Client: My target is a bacterial DUF4242 domain-containing protein: MNLYAILRRDGFADGPTLEAAAARSTEVGNSMPDDVRWIRSYVLGEGSGALGTVCIYEASSEEAIRRHAEAADLPVSEIIPIQDTVVVRPDPA

The starting design is a 64-residue minibinder: QKHAIIIMVNVPPEELEEARQIVKDRMRKIGASEEAIAKVDRAFDEAIEKGEGNLEVIIFEEVS

How does it sit on the target?

Consultant: Every structure and outcome here is computed by a prediction model, not measured. The binder's first strand lies along a target strand, with binder A4, H6's precursor I6, M8 and N10 making backbone hydrogen bonds between target P81 and V88. The binder's first helix covers target V86 and V88, and its R26 forms a salt bridge with target D84. On the binder's second strand, E56 and I58 meet target Y42, while F60 rests against target L7 and I80.

Client: I'm deciding whether to order I to H at position 6. Does it bind better or worse than the start?

Consultant: Better; predicted binding improves, and this becomes the working design. Binder I6 lies against target I56, I82 and T85. Histidine keeps the backbone pairing and the T85 contact, but trades the two isoleucines for packing and a hydrogen bond with target Y42. A polar ring probably suits the space beside that tyrosine.

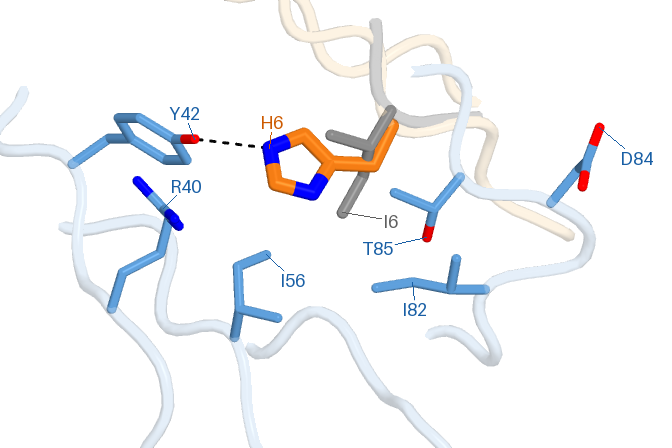
I to H at position 6, with the old side chain gray, the new one orange, and target residues including Y42, I56 and I82 blue. Dashes in these pictures mark polar contacts in a single prediction; the text follows the consensus of the predictions, so the two can differ.

Client: Hypothetically, would H to M at position 6 with F to W at position 60 make binding worse or better?

Consultant: Much worse, by prediction. Methionine still touches target Y42 but loses the hydrogen bond. Binder F60 reaches target A5, L7 and I80, whereas the bulkier tryptophan keeps only I80. Either loss could be responsible, and neither mutation is kept.

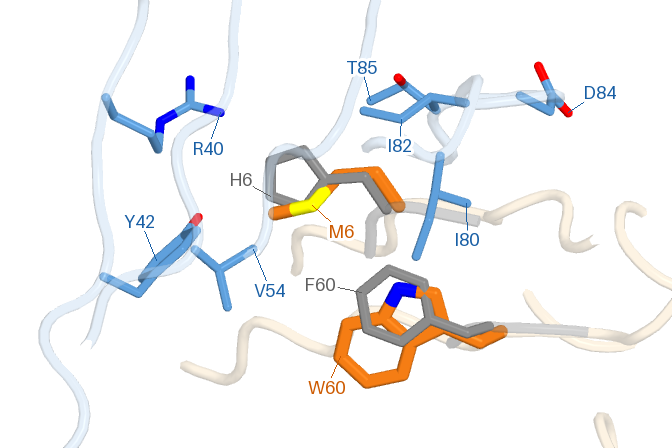
H to M at position 6 and F to W at position 60, with target Y42, I80 and T85.

Client: How would you classify the effect on binding of N to Y at position 10 with I to L at position 22?

Consultant: Predicted binding increases, and both join H6 in the working design. Tyrosine keeps the backbone bond to target V88 and adds a hydrogen bond to target R40. Leucine only grazes V88, where isoleucine sits against it, and binder E56 loses its hydrogen bond to target Y42. Tyrosine's longer reach is a plausible source of the gain, but this design doesn't separate the mutations.

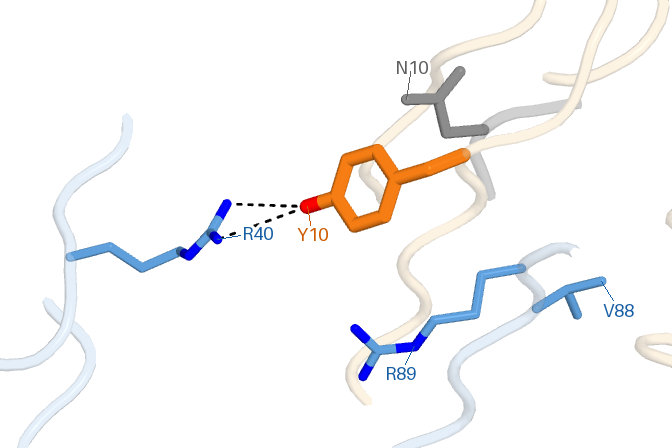
N to Y at position 10, with target R40, V88 and R89.

Client: With A to V at position 4, does the binder become less sticky?

Consultant: Yes, far less sticky in the prediction, so alanine stays. Binder A4 pairs with the backbone of target P81 and Q83 and nestles against I82. With valine, the binder has no reliable placement. A branched side chain may crowd a spot where the strands need to lie close.

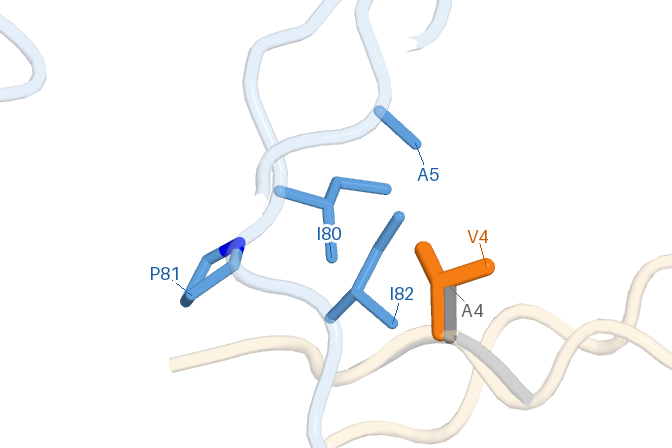
A to V at position 4, with target I80, P81 and I82.

Client: Does A to M at position 4 strengthen the hold?

Consultant: No, predicted binding gets much weaker, and the mutation is dropped. Again the model cannot settle on a bound arrangement. Methionine is flexible and unbranched, so the problem it shares with valine is probably size: there seems to be little room beside target I82.

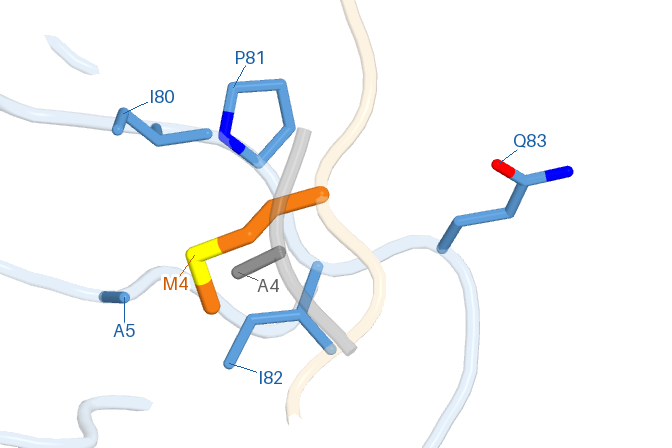
A to M at position 4, with target P81, I82 and Q83.

Client: Suppose I order I to R at position 5 with I to M at position 58. Is that better or worse than the working design?

Consultant: Worse; predicted binding drops sharply, and neither is kept. In the working design, binder I5 only brushes target Q83, D84 and V86, while I58 sits against target Y42 and V54. The new complex is too uncertain to read. Arginine might disturb the binder's own packing, or methionine might fit that hydrophobic patch less well.

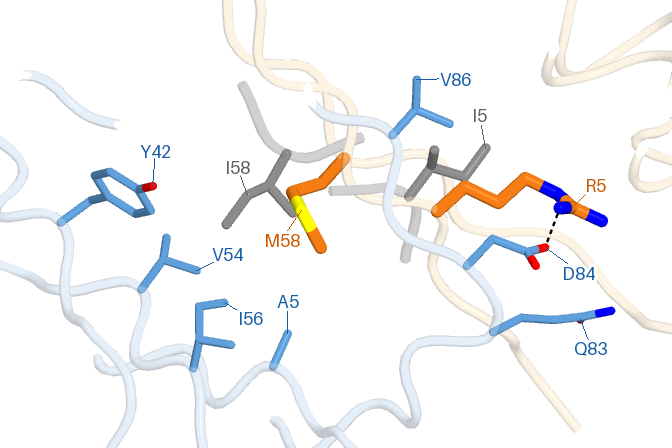
I to R at position 5 and I to M at position 58, with target Y42, V54, D84 and V86.

Client: Would Y to M at position 10 make it a worse binder or a better one?

Consultant: Far worse, the model predicts, so tyrosine stays. Methionine lacks the hydroxyl that could bond to target R40, and no dependable pose emerges. That bond may not be the whole explanation, since the earlier designs with asparagine here dock without it.

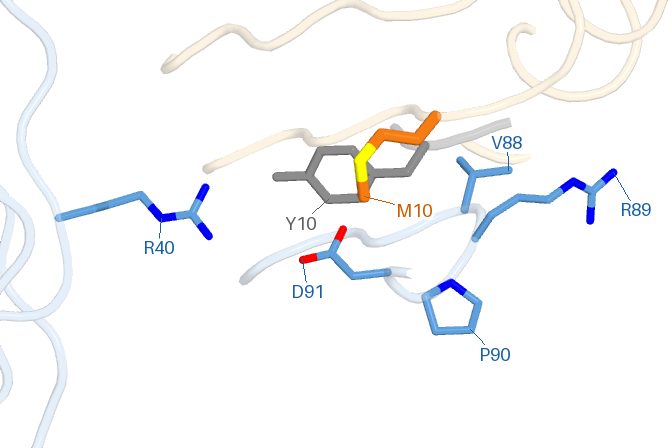
Y to M at position 10, with target R40, V88 and R89.

Client: Take H to N at position 3 with M to R at position 8. Is binding increased, decreased or unchanged?

Consultant: Greatly decreased in the prediction, and both are set aside. Binder H3 leans on target P81 and Q83, and M8 pairs with the backbone of target V86 and V88. This design can't be placed with confidence. An arginine near target R40 could be repelled, though the change at position 3 may matter too.

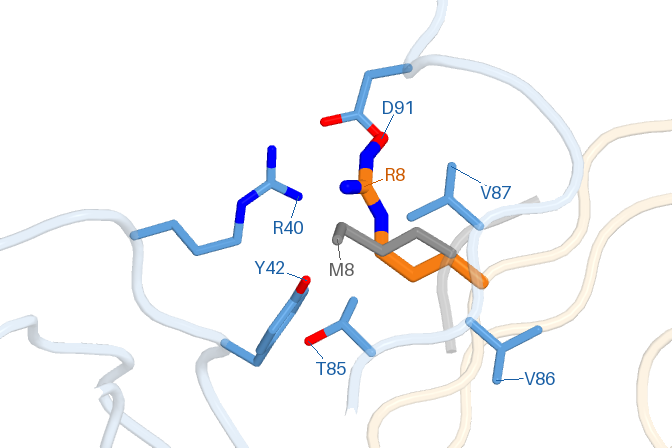
M to R at position 8, with target R40, Y42, V86 and V87.

Client: Does I to N at position 7 with I to H at position 30 leave the binder less sticky?

Consultant: Yes, it is expected to be much less sticky, so both isoleucines stay. Binder I7 covers target V86, and I30, on the helix, touches target D84. There is no trustworthy pose for their replacements. Both are more polar, which might loosen the packing among strand, helix and target.

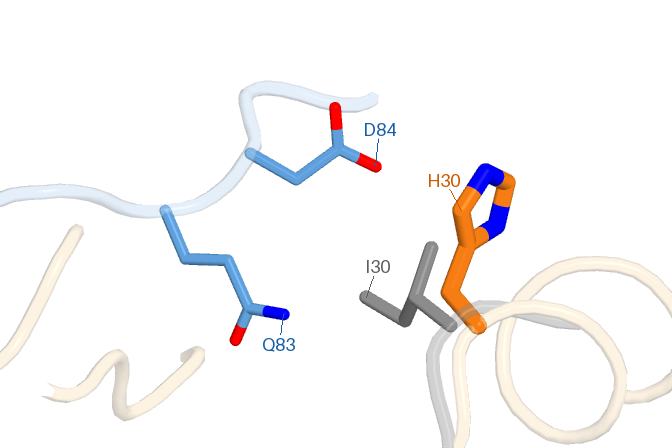
I to H at position 30, laid onto the working design's pose, with target Q83 and D84.

Client: Does V to M at position 9 with P to I at position 12 tighten the grip?

Consultant: No, modelled binding gets far weaker, and neither carries forward. Binder V9 rests on target V88, while P12 sits in a loop without a consistent target contact. The new placement is uncertain. Methionine may be too long, or losing proline's rigidity may reshape the loop.

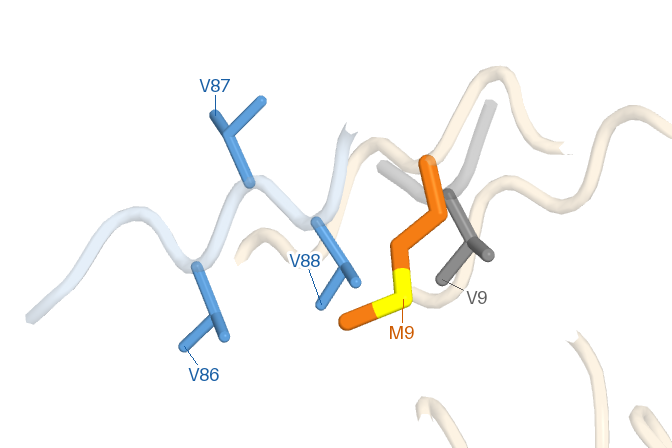
V to M at position 9, laid onto the working design's pose, with target V86, V87 and V88.

Client: I'm considering ordering M to L at position 8. Does it bind better or worse?

Consultant: Neither; predicted binding is about the same, so the working design keeps M8. Leucine preserves the backbone bonds to target V86 and V88 and adds contact with V87. Binder E56 regains its hydrogen bond to target Y42, while binder I58 loses touch with that ring. These small changes may offset one another.

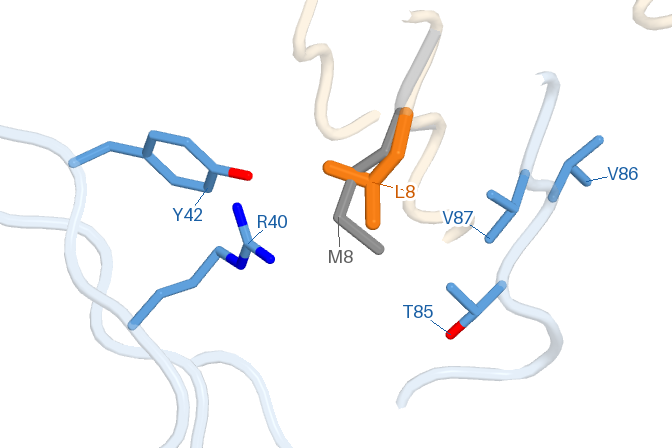
M to L at position 8, with target Y42, V86 and V87.

Client: What if position 6 goes back, H to I? Worse or better?

Consultant: Worse, as modelled, so histidine stays. In the working design, H6 hydrogen-bonds to target Y42 and lies against Y42 and I56. Isoleucine contacts target I56, I82 and T85 but leaves Y42. Binder E56 swaps packing on Y42 for a hydrogen bond, and both binder Y10 and E56 lose their links to target R40. The hydrophobic contact apparently doesn't repay that polar network.

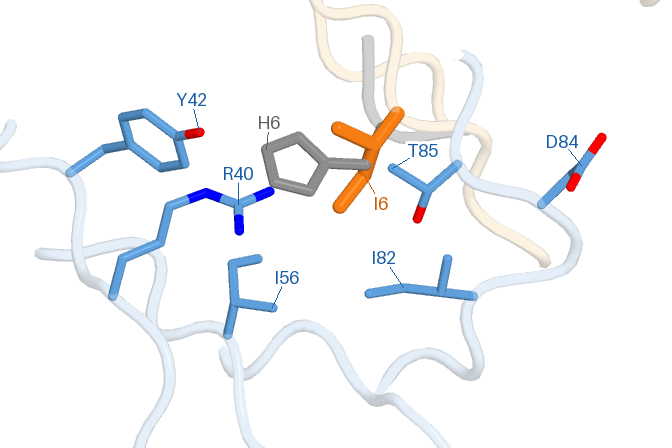
H to I at position 6, with target R40, Y42, I56 and I82.

Client: How would you classify H to R at position 3 with A to V at position 4?

Consultant: Predicted binding is greatly decreased, and neither is adopted. Binder H3 and A4 normally sit along target P81 to Q83, but this design finds no convincing position. Valine alone already causes a large drop, so we learn little about the arginine.

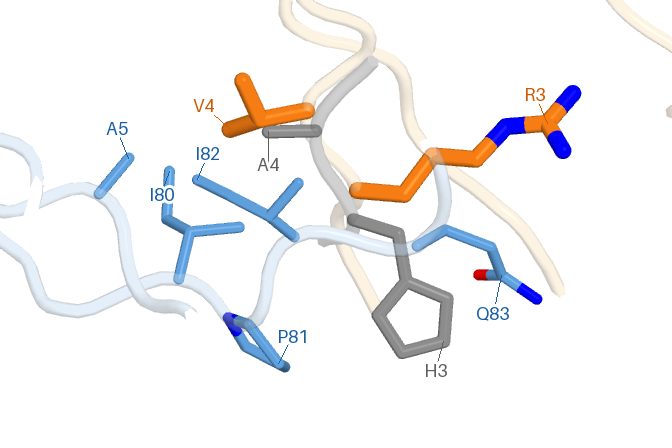
H to R at position 3 and A to V at position 4, with target P81, I82 and Q83.

Client: With H to V at position 6, is the binder less sticky?

Consultant: Yes, less sticky by prediction, and H6 remains. Valine keeps the backbone pairing and touches target I82 and T85, but not Y42 or I56. As with isoleucine, binder E56 gains a hydrogen bond to Y42, while binder Y10 and E56 let go of target R40. This again suggests that histidine supports the surrounding polar contacts.

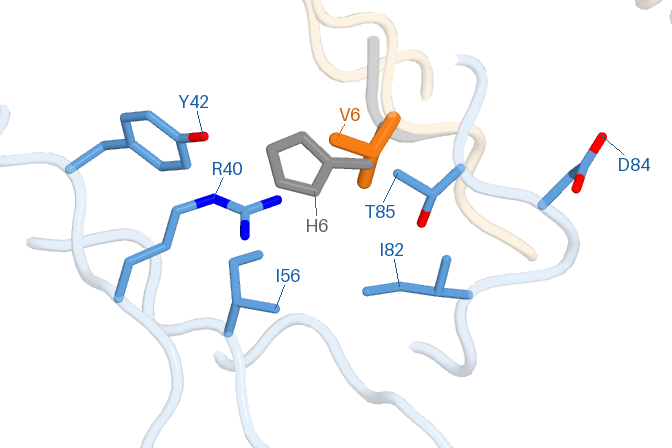
H to V at position 6, with target R40, Y42, I82 and T85.

Client: Does Y to D at position 10 strengthen binding?

Consultant: No, computed binding gets much weaker, so Y10 is retained. Aspartate might seem a natural partner for target R40, yet the model gives no reliable complex. It may be too short to replace tyrosine's hydrogen bond, but similarly sized asparagine docks, so the contacts don't explain a drop this large.

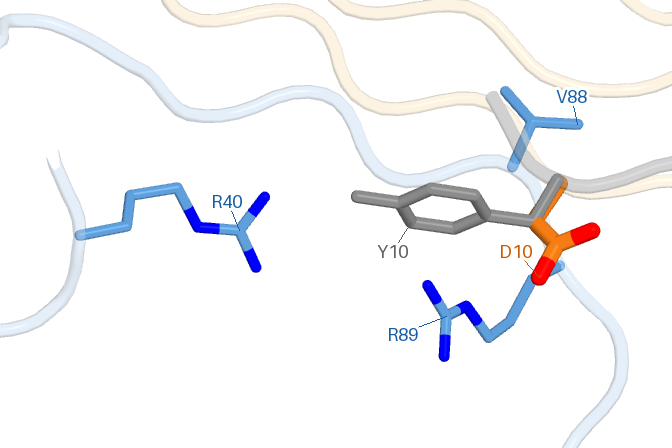
Y to D at position 10, with target R40, V88 and R89.

Client: If I order P to Y at position 12, should I expect better or worse binding?

Consultant: Worse; predicted binding drops a long way, and proline stays. Proline has no lasting target contact, and tyrosine merely skims target P90. Elsewhere, binder Y10 loses its bond to target R40 and binder A19 leaves target V88, though binder E56 gains a hydrogen bond to target Y42. Proline may act indirectly, shaping the loop between strand and helix.

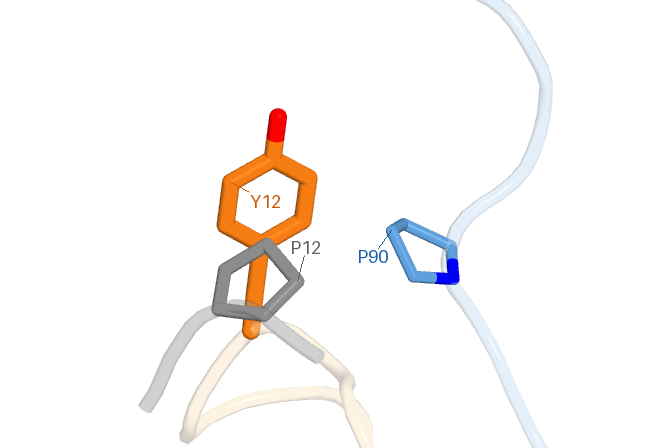
P to Y at position 12, with target P90.

Client: Which design comes out best overall?

Consultant: The one combining I to H at position 6, N to Y at position 10 and I to L at position 22. It is predicted to bind better than the start, with a confidently modelled interface: QKHAIHIMVYVPPEELEEARQLVKDRMRKIGASEEAIAKVDRAFDEAIEKGEGNLEVIIFEEVS

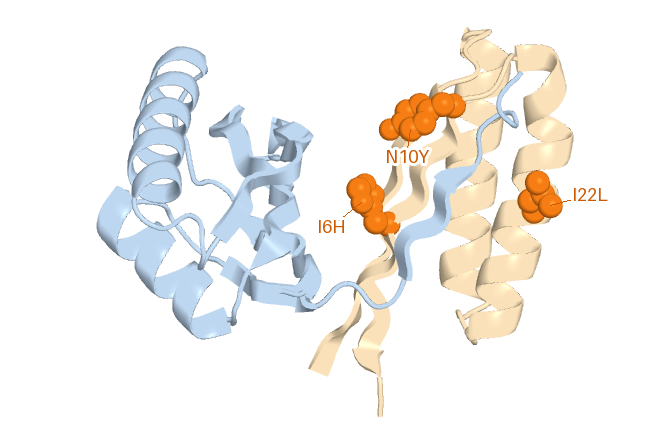
The whole final complex, with the target pale blue, the binder pale orange, and side chains that differ from the start as orange spheres.

Client: So what does this target want from a binder?

Consultant: The predictions favor a strand that pairs with target P81 to V88 through binder positions 4, 6, 8 and 10. They favor a small alanine at 4, histidine at 6 to bond with target Y42, and tyrosine at 10 to reach target R40, which also forms a salt bridge with binder E56. Position 8 accepts methionine or leucine.

Around that strand, the best design keeps hydrophobic I7, V9, I58 and F60 against the target, and salt bridges from binder K2 and R26 to target E78 and D84, though no design isolates their contributions. The predictions argue against more bulk at 4, aliphatic side chains at 6, methionine or aspartate at 10, and replacing the loop proline at 12.